# Shaping a nanobody interface against the toxin RelE

The target is the addiction module toxin RelE from an unclassified Nostoc: MYKIEFSPKAERAFSKLSELVREKITLKIDNLTFDPRPPGVKKLKGGKNQYRIRVENYRILYTIEDSILLILIVDLGDRKEIYKNM

The starting binder is a nanobody (VHH): QVQLQESGGGLVQPGGSLRLSCAASGDISSLNFKGWYRQSPGKQRELVATIHRRGVIIHVYSVKGRFTISRENAKNAWYLQMNSLKPEDTGVYYCHATDRSGQESWGQGTQVTVSS

Computed backbone of the complex, before any changes:
């Protein structure tokens, strides 16, 4: 079972979310501890073993270190912040 | 509304260990997050570690491998084991919880000082 760690950037983003959003994100992350590459995940190019998953309007960017069973949450954010220039 | 009280803080030499305890006034099994924050002089309060009701544990990277969070639902308590302490870990440590509705509860804080 994988352990979860947050980067400083991801920790700050997580702490600013509403409780309802934190709960939904945490449930998704909990599933990653058993299946780090679930159906619907997008593997990012660049050879860093990086992945992106969605939780409603939010995206979670993470890396996987299989040799030590570690998932590092690199960043998370609301889709609205990505589309600020619409 | 759950009331929280920290214990276990103190003065310790670099490389030493402390175990913080958070005692809650009621049942903790229904709380969504049970965790620890810290505040160093002149800095903002920061998350150290938290455990979700479903068992997911989140640590900030700076304490990885040194701090371990745990809980005892039967005792309405959760803990922070702090090993390999550094001067940078000095600060006031707060236990923190959120319930299912998002309401937060904070302890009063316990001082941790890492100094020779």
């Amino acid at each position: 079972m994988y352990k979860i760690e947050f980067s400083p950037k991801a920790e700050r983003a997580f702490s600013k979310l509403s409780e309802l959003v934190r709960e939904k994100i945490t449930l998704k992350i909990d599933n990653l501890t058993f299946d780090p590459r679930p159906p619907g995940v997008k593997k990012l190019k660049g050879g860093k073993n990086q992945y992106r998953i969605r939780v409603e309007n939010y995206r979670i960017l993470y890396t996987i270190e299989d040799s030590i069973l570690l998932i590092l949450i690199v960043d998370l954010g609301d889709r609205k912040e990505i589309y600020k220039n619409m | 509304q759950v009331q929280l009280q920290e214990s276990g803080g103190g003065l310790v030499q670099p490389g030493g260990s402390l175990r913080l305890s958070c005692a809650a006034s009621g049942d903790i099994s229904s709380l969504n997050f049970k965790g620890w924050y810290r505040q160093s002089p002149g800095k903002q309060r920061e998350l150290v570690a938290t455990i979700h009701r479903r068992g997911v544990i989140i640590h900030v990277y700076s304490v990885k491998g040194r701090f371990t969070i745990s809980r005892e639902n039967a005792k309405n308590a959760w803990y922070l084991q702090m090993n390999s302490l550094k001067p940078e870990d000095t600060g006031v440590y707060y236990c923190h919880a959120t319930d299912r509705s998002g309401q937060e509860s904070w302890g009063q804080g316990t001082q941790v000082t890492v100094s020779s």

Residues are numbered sequentially along each chain, not by an antibody scheme. All structures and binding outcomes here are computed predictions, and none comes from an experiment.

The site is largely helical, mixing the target's acidic E11, E19, E23 and D30 with its hydrophobic F6, F14 and L27. The nanobody meets it through N32 and F33 in the CDR1 loop, H52, R53, R54, V56 and I58 in CDR2, T98 in CDR3, and framework V60. Every mutation is made in the binder, and each mutant is compared with the baseline, the best design so far.

## 1. H52->S

H52->S in CDR2 reduces predicted binding. Histidine hydrogen-bonds to target E23 and rests against T26 and L27, whereas the mutant has no reliable placement. Serine is probably too short to reach these partners, and H52 stays.

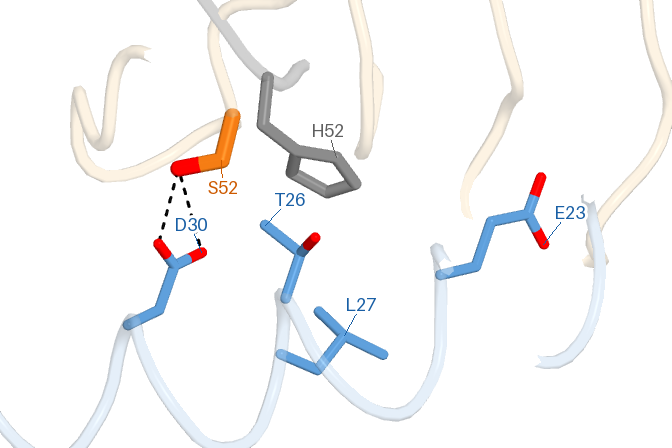
H52->S near target E23, T26, L27 and D30, with the old side chain gray, the new one orange and target residues blue. These views use one predicted model apiece and draw its polar contacts as dashes; the text counts only contacts that most of the models share.

## 2. N32->I

With N32->I in CDR1, predicted binding is weaker. Asparagine lies against target E23, and a branched hydrocarbon may be a poorer neighbor for that carboxylate, although the mutant's position is uncertain. The baseline stands.

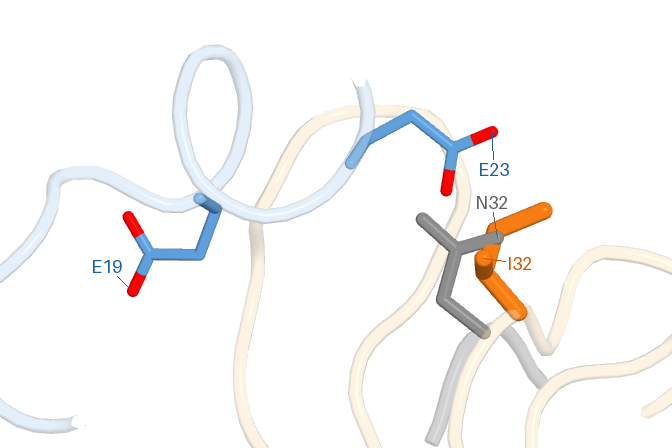
N32->I beside target E19 and E23.

## 3. V56->G

The CDR2 mutant V56->G underperforms in silico and is dropped. Valine covers target T26 and D30. Glycine removes that side chain and loosens the backbone, either of which could explain why no dependable complex emerges.

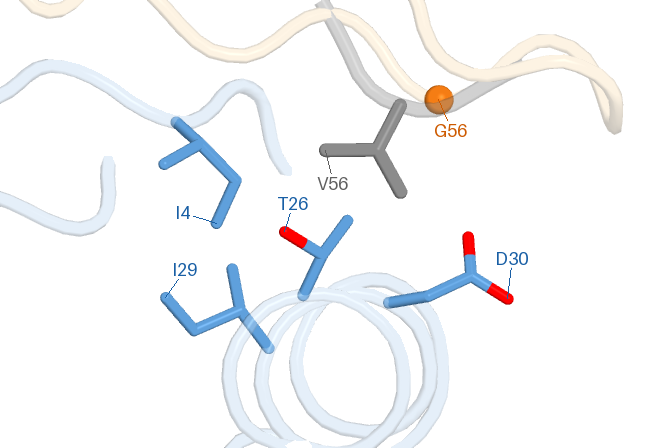
V56->G overlaid on the earlier pose, with target I4, T26, I29 and D30.

## 4. T98->V

T98->V in CDR3 improves predicted binding and enters the baseline. Valine gives up threonine's hydrogen bond to target E19 but still sits against that residue, while binder H52 gains packing with target E23. The two side chains have similar shapes, so fit appears to matter more here than the hydroxyl.

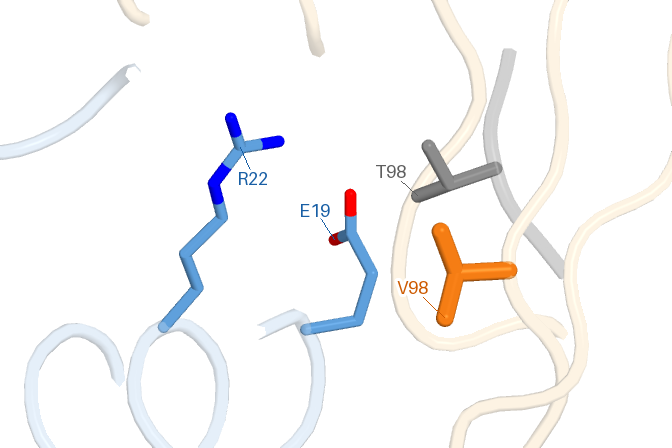
T98->V with target E19 and R22.

## 5. I58->Y

After I58->Y in CDR2, predicted binding is much weaker, so I58 remains. Isoleucine nestles against target F6 and F14, while the mutant cannot be placed with confidence. Tyrosine's hydroxyl may be hard to accommodate on this nonpolar patch.

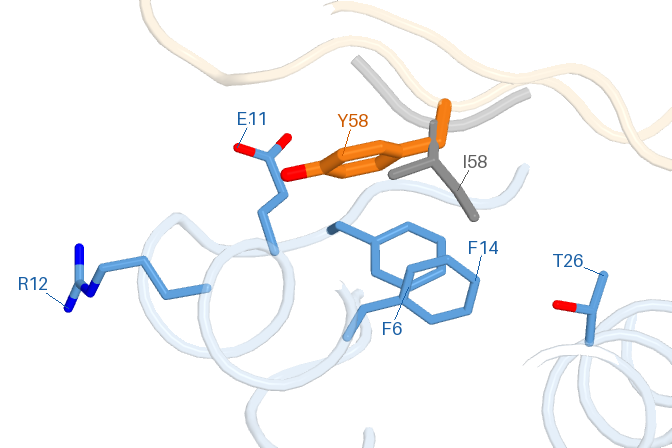
I58->Y overlaid on the earlier pose, near target F6, E11 and F14.

## 6. F33->S

F33->S in CDR1 greatly reduces predicted binding and is discarded. The baseline's ring spans target F14, R22, E23 and T26. The mutant lacks a trustworthy pose, plausibly because serine leaves that broad surface uncovered.

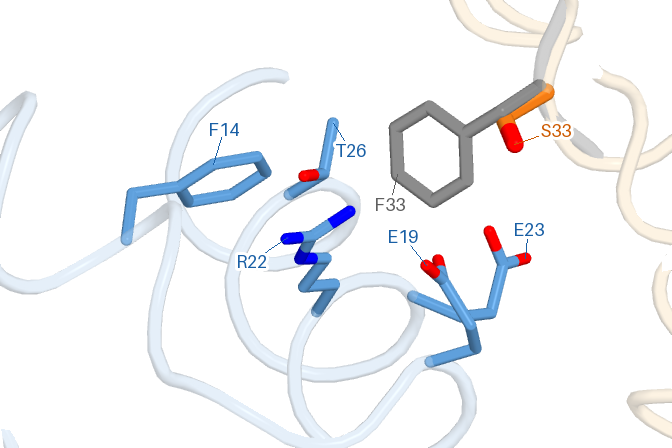
F33->S on the earlier pose, with target F14, E19, R22, E23 and T26.

## 7. N32->D

N32->D underperforms by a wide margin in silico. Aspartate resembles asparagine in shape but would put a negative charge against target E23. Repulsion is a likely cause, though there is no reliable mutant structure to check. N32 is retained.

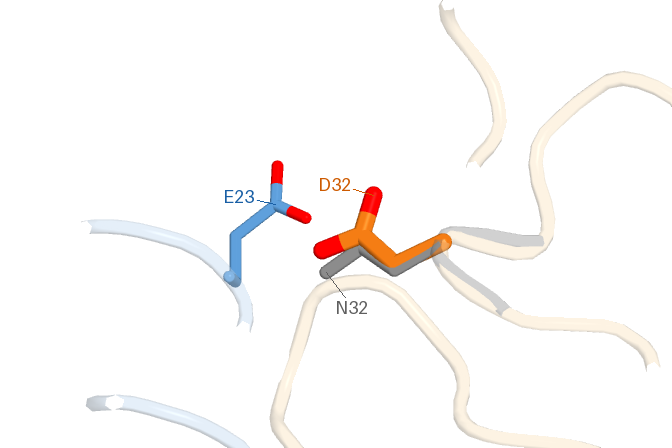
N32->D on the earlier pose, beside target E23.

## 8. R54->E

R54->E in CDR2 makes predicted binding far weaker and is set aside. In the current baseline, arginine leans on target L27 and forms a salt bridge with D30. Reversing the charge probably turns attraction into repulsion, and the mutant's placement is unresolved.

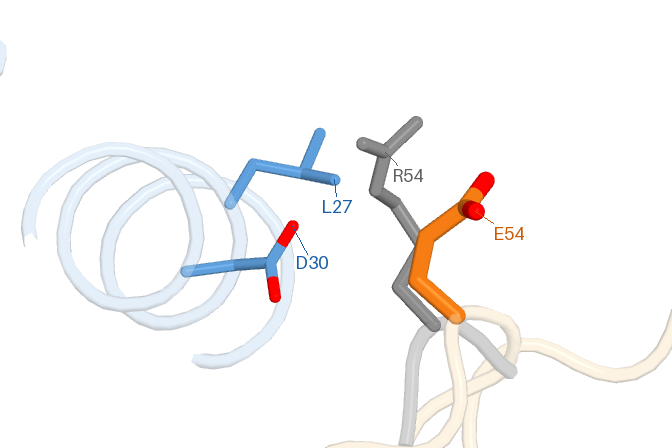
R54->E on the earlier pose, with target L27 and D30.

## 9. R100->P

The CDR3 mutant R100->P outperforms the baseline in silico, so P100 is carried forward with V98. Arginine only grazes target L20, and proline makes no consistent contact, so contacts do not explain the gain. Proline's constrained backbone might favor a useful loop shape.

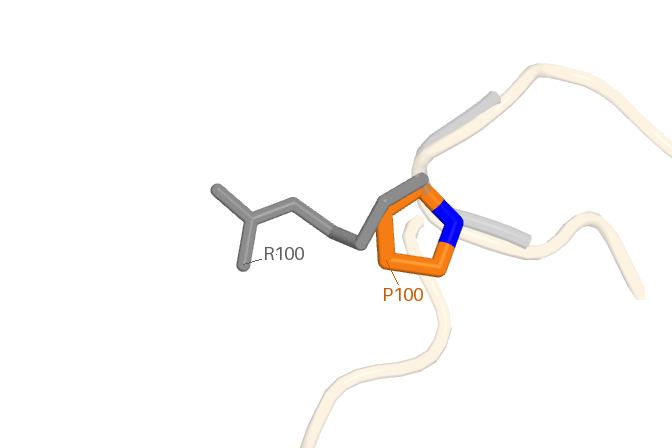
R100->P, with no target residue near enough to draw.

## 10. V98->I

With V98->I, predicted binding is sharply reduced. Isoleucine touches target E19 as valine does, and the backbone of binder Y61 gains a hydrogen bond to target E11. These contacts do not account for the loss, though space for an extra carbon may be limited. V98 stays.

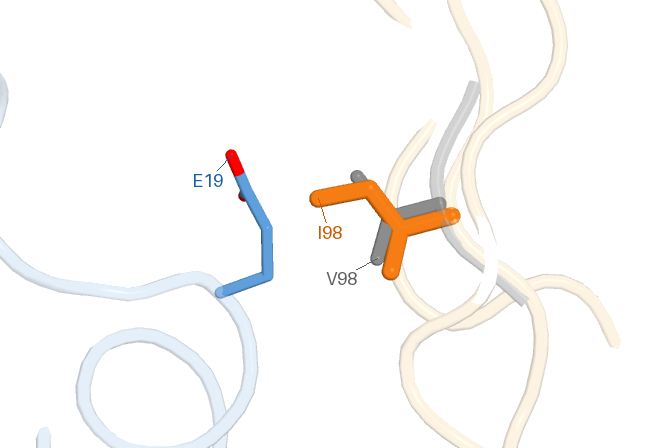
V98->I beside target E19.

## 11. V98->F

V98->F gives much weaker predicted binding and is not kept. The ring reaches target L20 as well as E19, and binder Y37 gains a hydrogen bond to target E19. Extra contacts need not mean a better design: together with isoleucine, this suggests that position 98 prefers a compact residue.

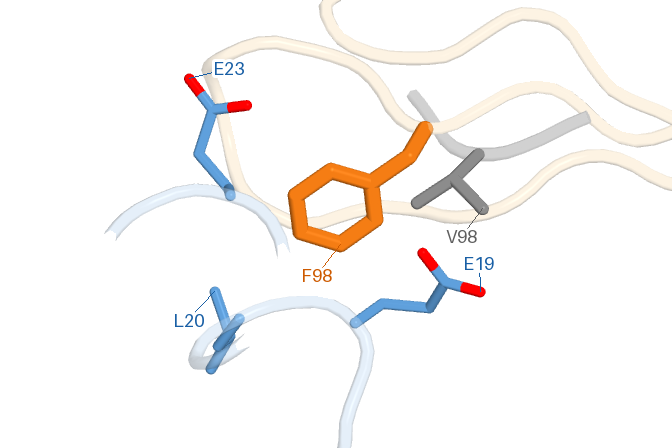
V98->F with target E19, L20 and E23.

## 12. P100->L

P100->L strongly reduces predicted binding, leaving the baseline as it is. Proline has no persistent target contact to lose, yet the mutant's pose becomes uncertain. Its advantage over both arginine and leucine is consistent with a role in shaping CDR3.

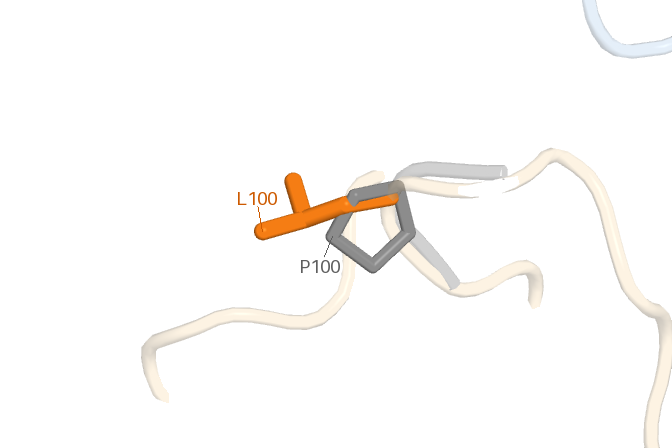
P100->L on the earlier pose, with no target residue in drawing range.

## 13. R54->M

R54->M heavily underperforms in silico. Methionine is long and flexible but cannot replace arginine's salt bridge to target D30, and no convincing complex is found. Since neutral and acidic replacements both fare poorly, the positive charge probably matters. R54 remains.

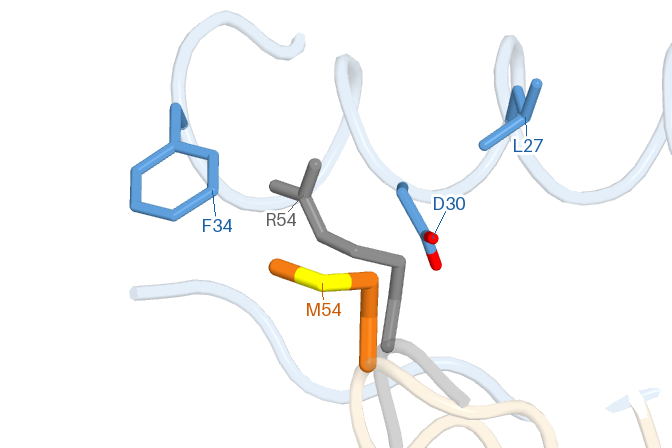
R54->M with target L27, D30 and F34.

## 14. I58->F

I58->F leaves predicted binding essentially unchanged, and the baseline keeps isoleucine. Phenylalanine preserves contact with target F6 and F14 and adds E11, while binder Y37 loses a hydrogen bond to target R22. A ring is thus tolerated, which points to the hydroxyl as tyrosine's likely problem.

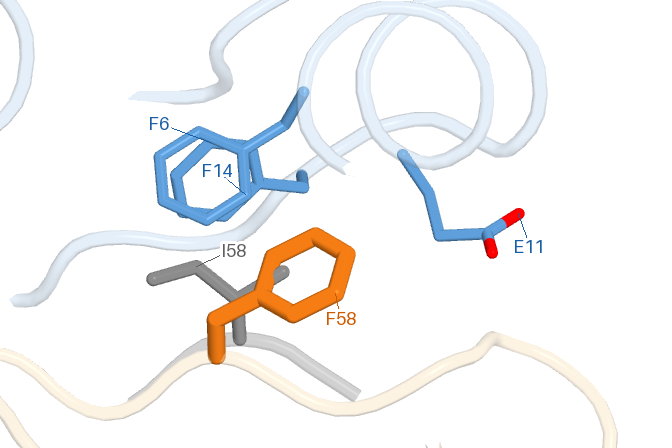
I58->F with target F6, E11 and F14.

## 15. H52->F

For H52->F, predicted binding is far weaker, so histidine stays. Phenylalanine could in principle cover target T26 and L27, but it cannot hydrogen-bond to E23, and the mutant has no settled placement. Taken with serine, this suggests a need for both reach and polarity.

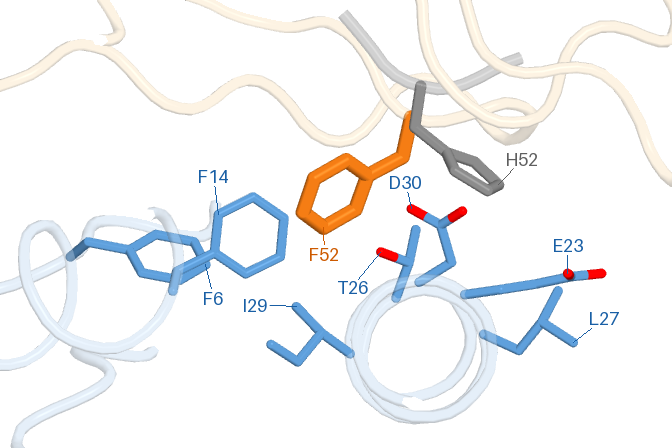
H52->F among target residues including E23, T26, L27 and D30.

## 16. F33->W

F33->W greatly weakens predicted binding and is rejected. Phenylalanine's contacts with target F14, R22, E23 and T26 give way to an uncertain pose. With serine apparently too small and tryptophan perhaps too bulky, this spot seems closely matched to phenylalanine.

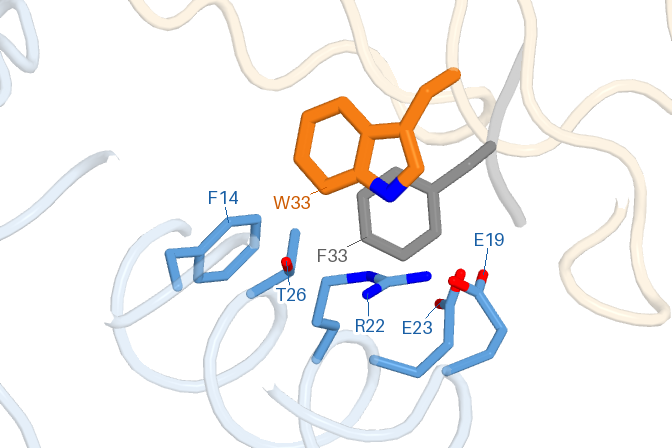
F33->W with target F14, E19, R22, E23 and T26.

## 17. I57->K

With I57->K in CDR2, predicted binding is much reduced, and I57 is kept. Isoleucine only brushes target F6, lysine only skims target I4, and binder R54 regains contact with target L27. These small shifts leave the loss unexplained, although isoleucine may help support the nanobody's local structure.

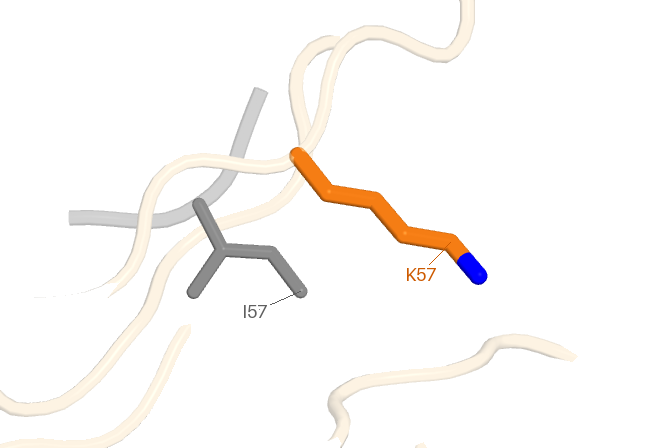
I57->K, with no target residue close enough to show.

## 18. G102->Y

G102->Y in CDR3 makes predicted binding stronger and joins the baseline. Glycine scarcely reaches target E19 and L20, whereas tyrosine lies against both and extends to E23. Binder R54 also picks up target L27. The ring probably helps by covering surface that glycine leaves open.

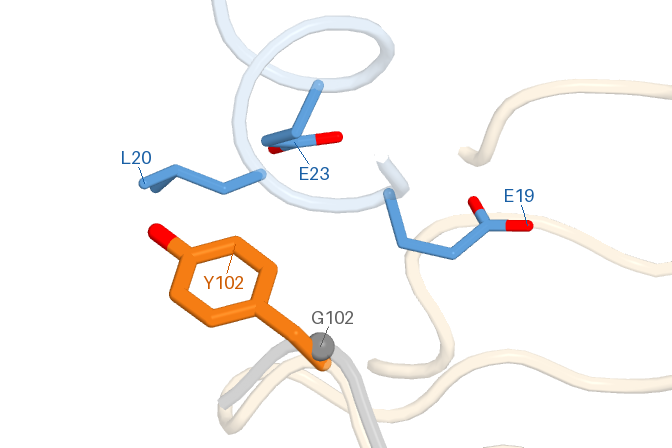
G102->Y with target E19, L20 and E23.

## The resulting design

The best design carries T98->V, R100->P and G102->Y: QVQLQESGGGLVQPGGSLRLSCAASGDISSLNFKGWYRQSPGKQRELVATIHRRGVIIHVYSVKGRFTISRENAKNAWYLQMNSLKPEDTGVYYCHAVDPSYQESWGQGTQVTVSS

It far outperforms the starting nanobody in silico, and its interface is predicted with confidence.

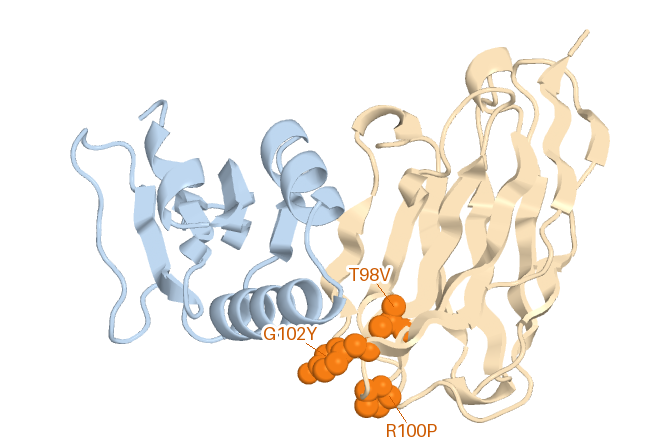
The final complex, with the target pale blue, the binder pale orange and the side chains that differ from the start as orange spheres.

## What this target wants from a binder

The predictions favor a closely fitted hydrophobic core. Binder F33 covers target F14, R22 and T26, binder V56 meets target T26 and D30, and isoleucine or phenylalanine at binder position 58 suits target F6 and F14.

Around that core, they favor polar or positive partners for the target's acids. Target E23 is met by the binder's neutral N32, hydrogen-bonding H52 and salt-bridging R53, and target D30 pairs with binder R54. Framework Y37, V60, Y61 and K64 contact target R22, E11, P8 and E5, respectively, though these positions, like R53, are untested by mutation.

In CDR3, the favored combination is compact valine at 98, proline at 100 and tyrosine at 102. Binder E104 remains close to the like-charged target E19, with unknown effect.

The predictions argue against acidic residues at binder positions 32 and 54, and against trading N32, H52 or R54 for a nonpolar side chain. They also disfavor shrinking F33, H52 or V56, enlarging F33 or V98, and placing lysine at 57, tyrosine at 58 or leucine at 100.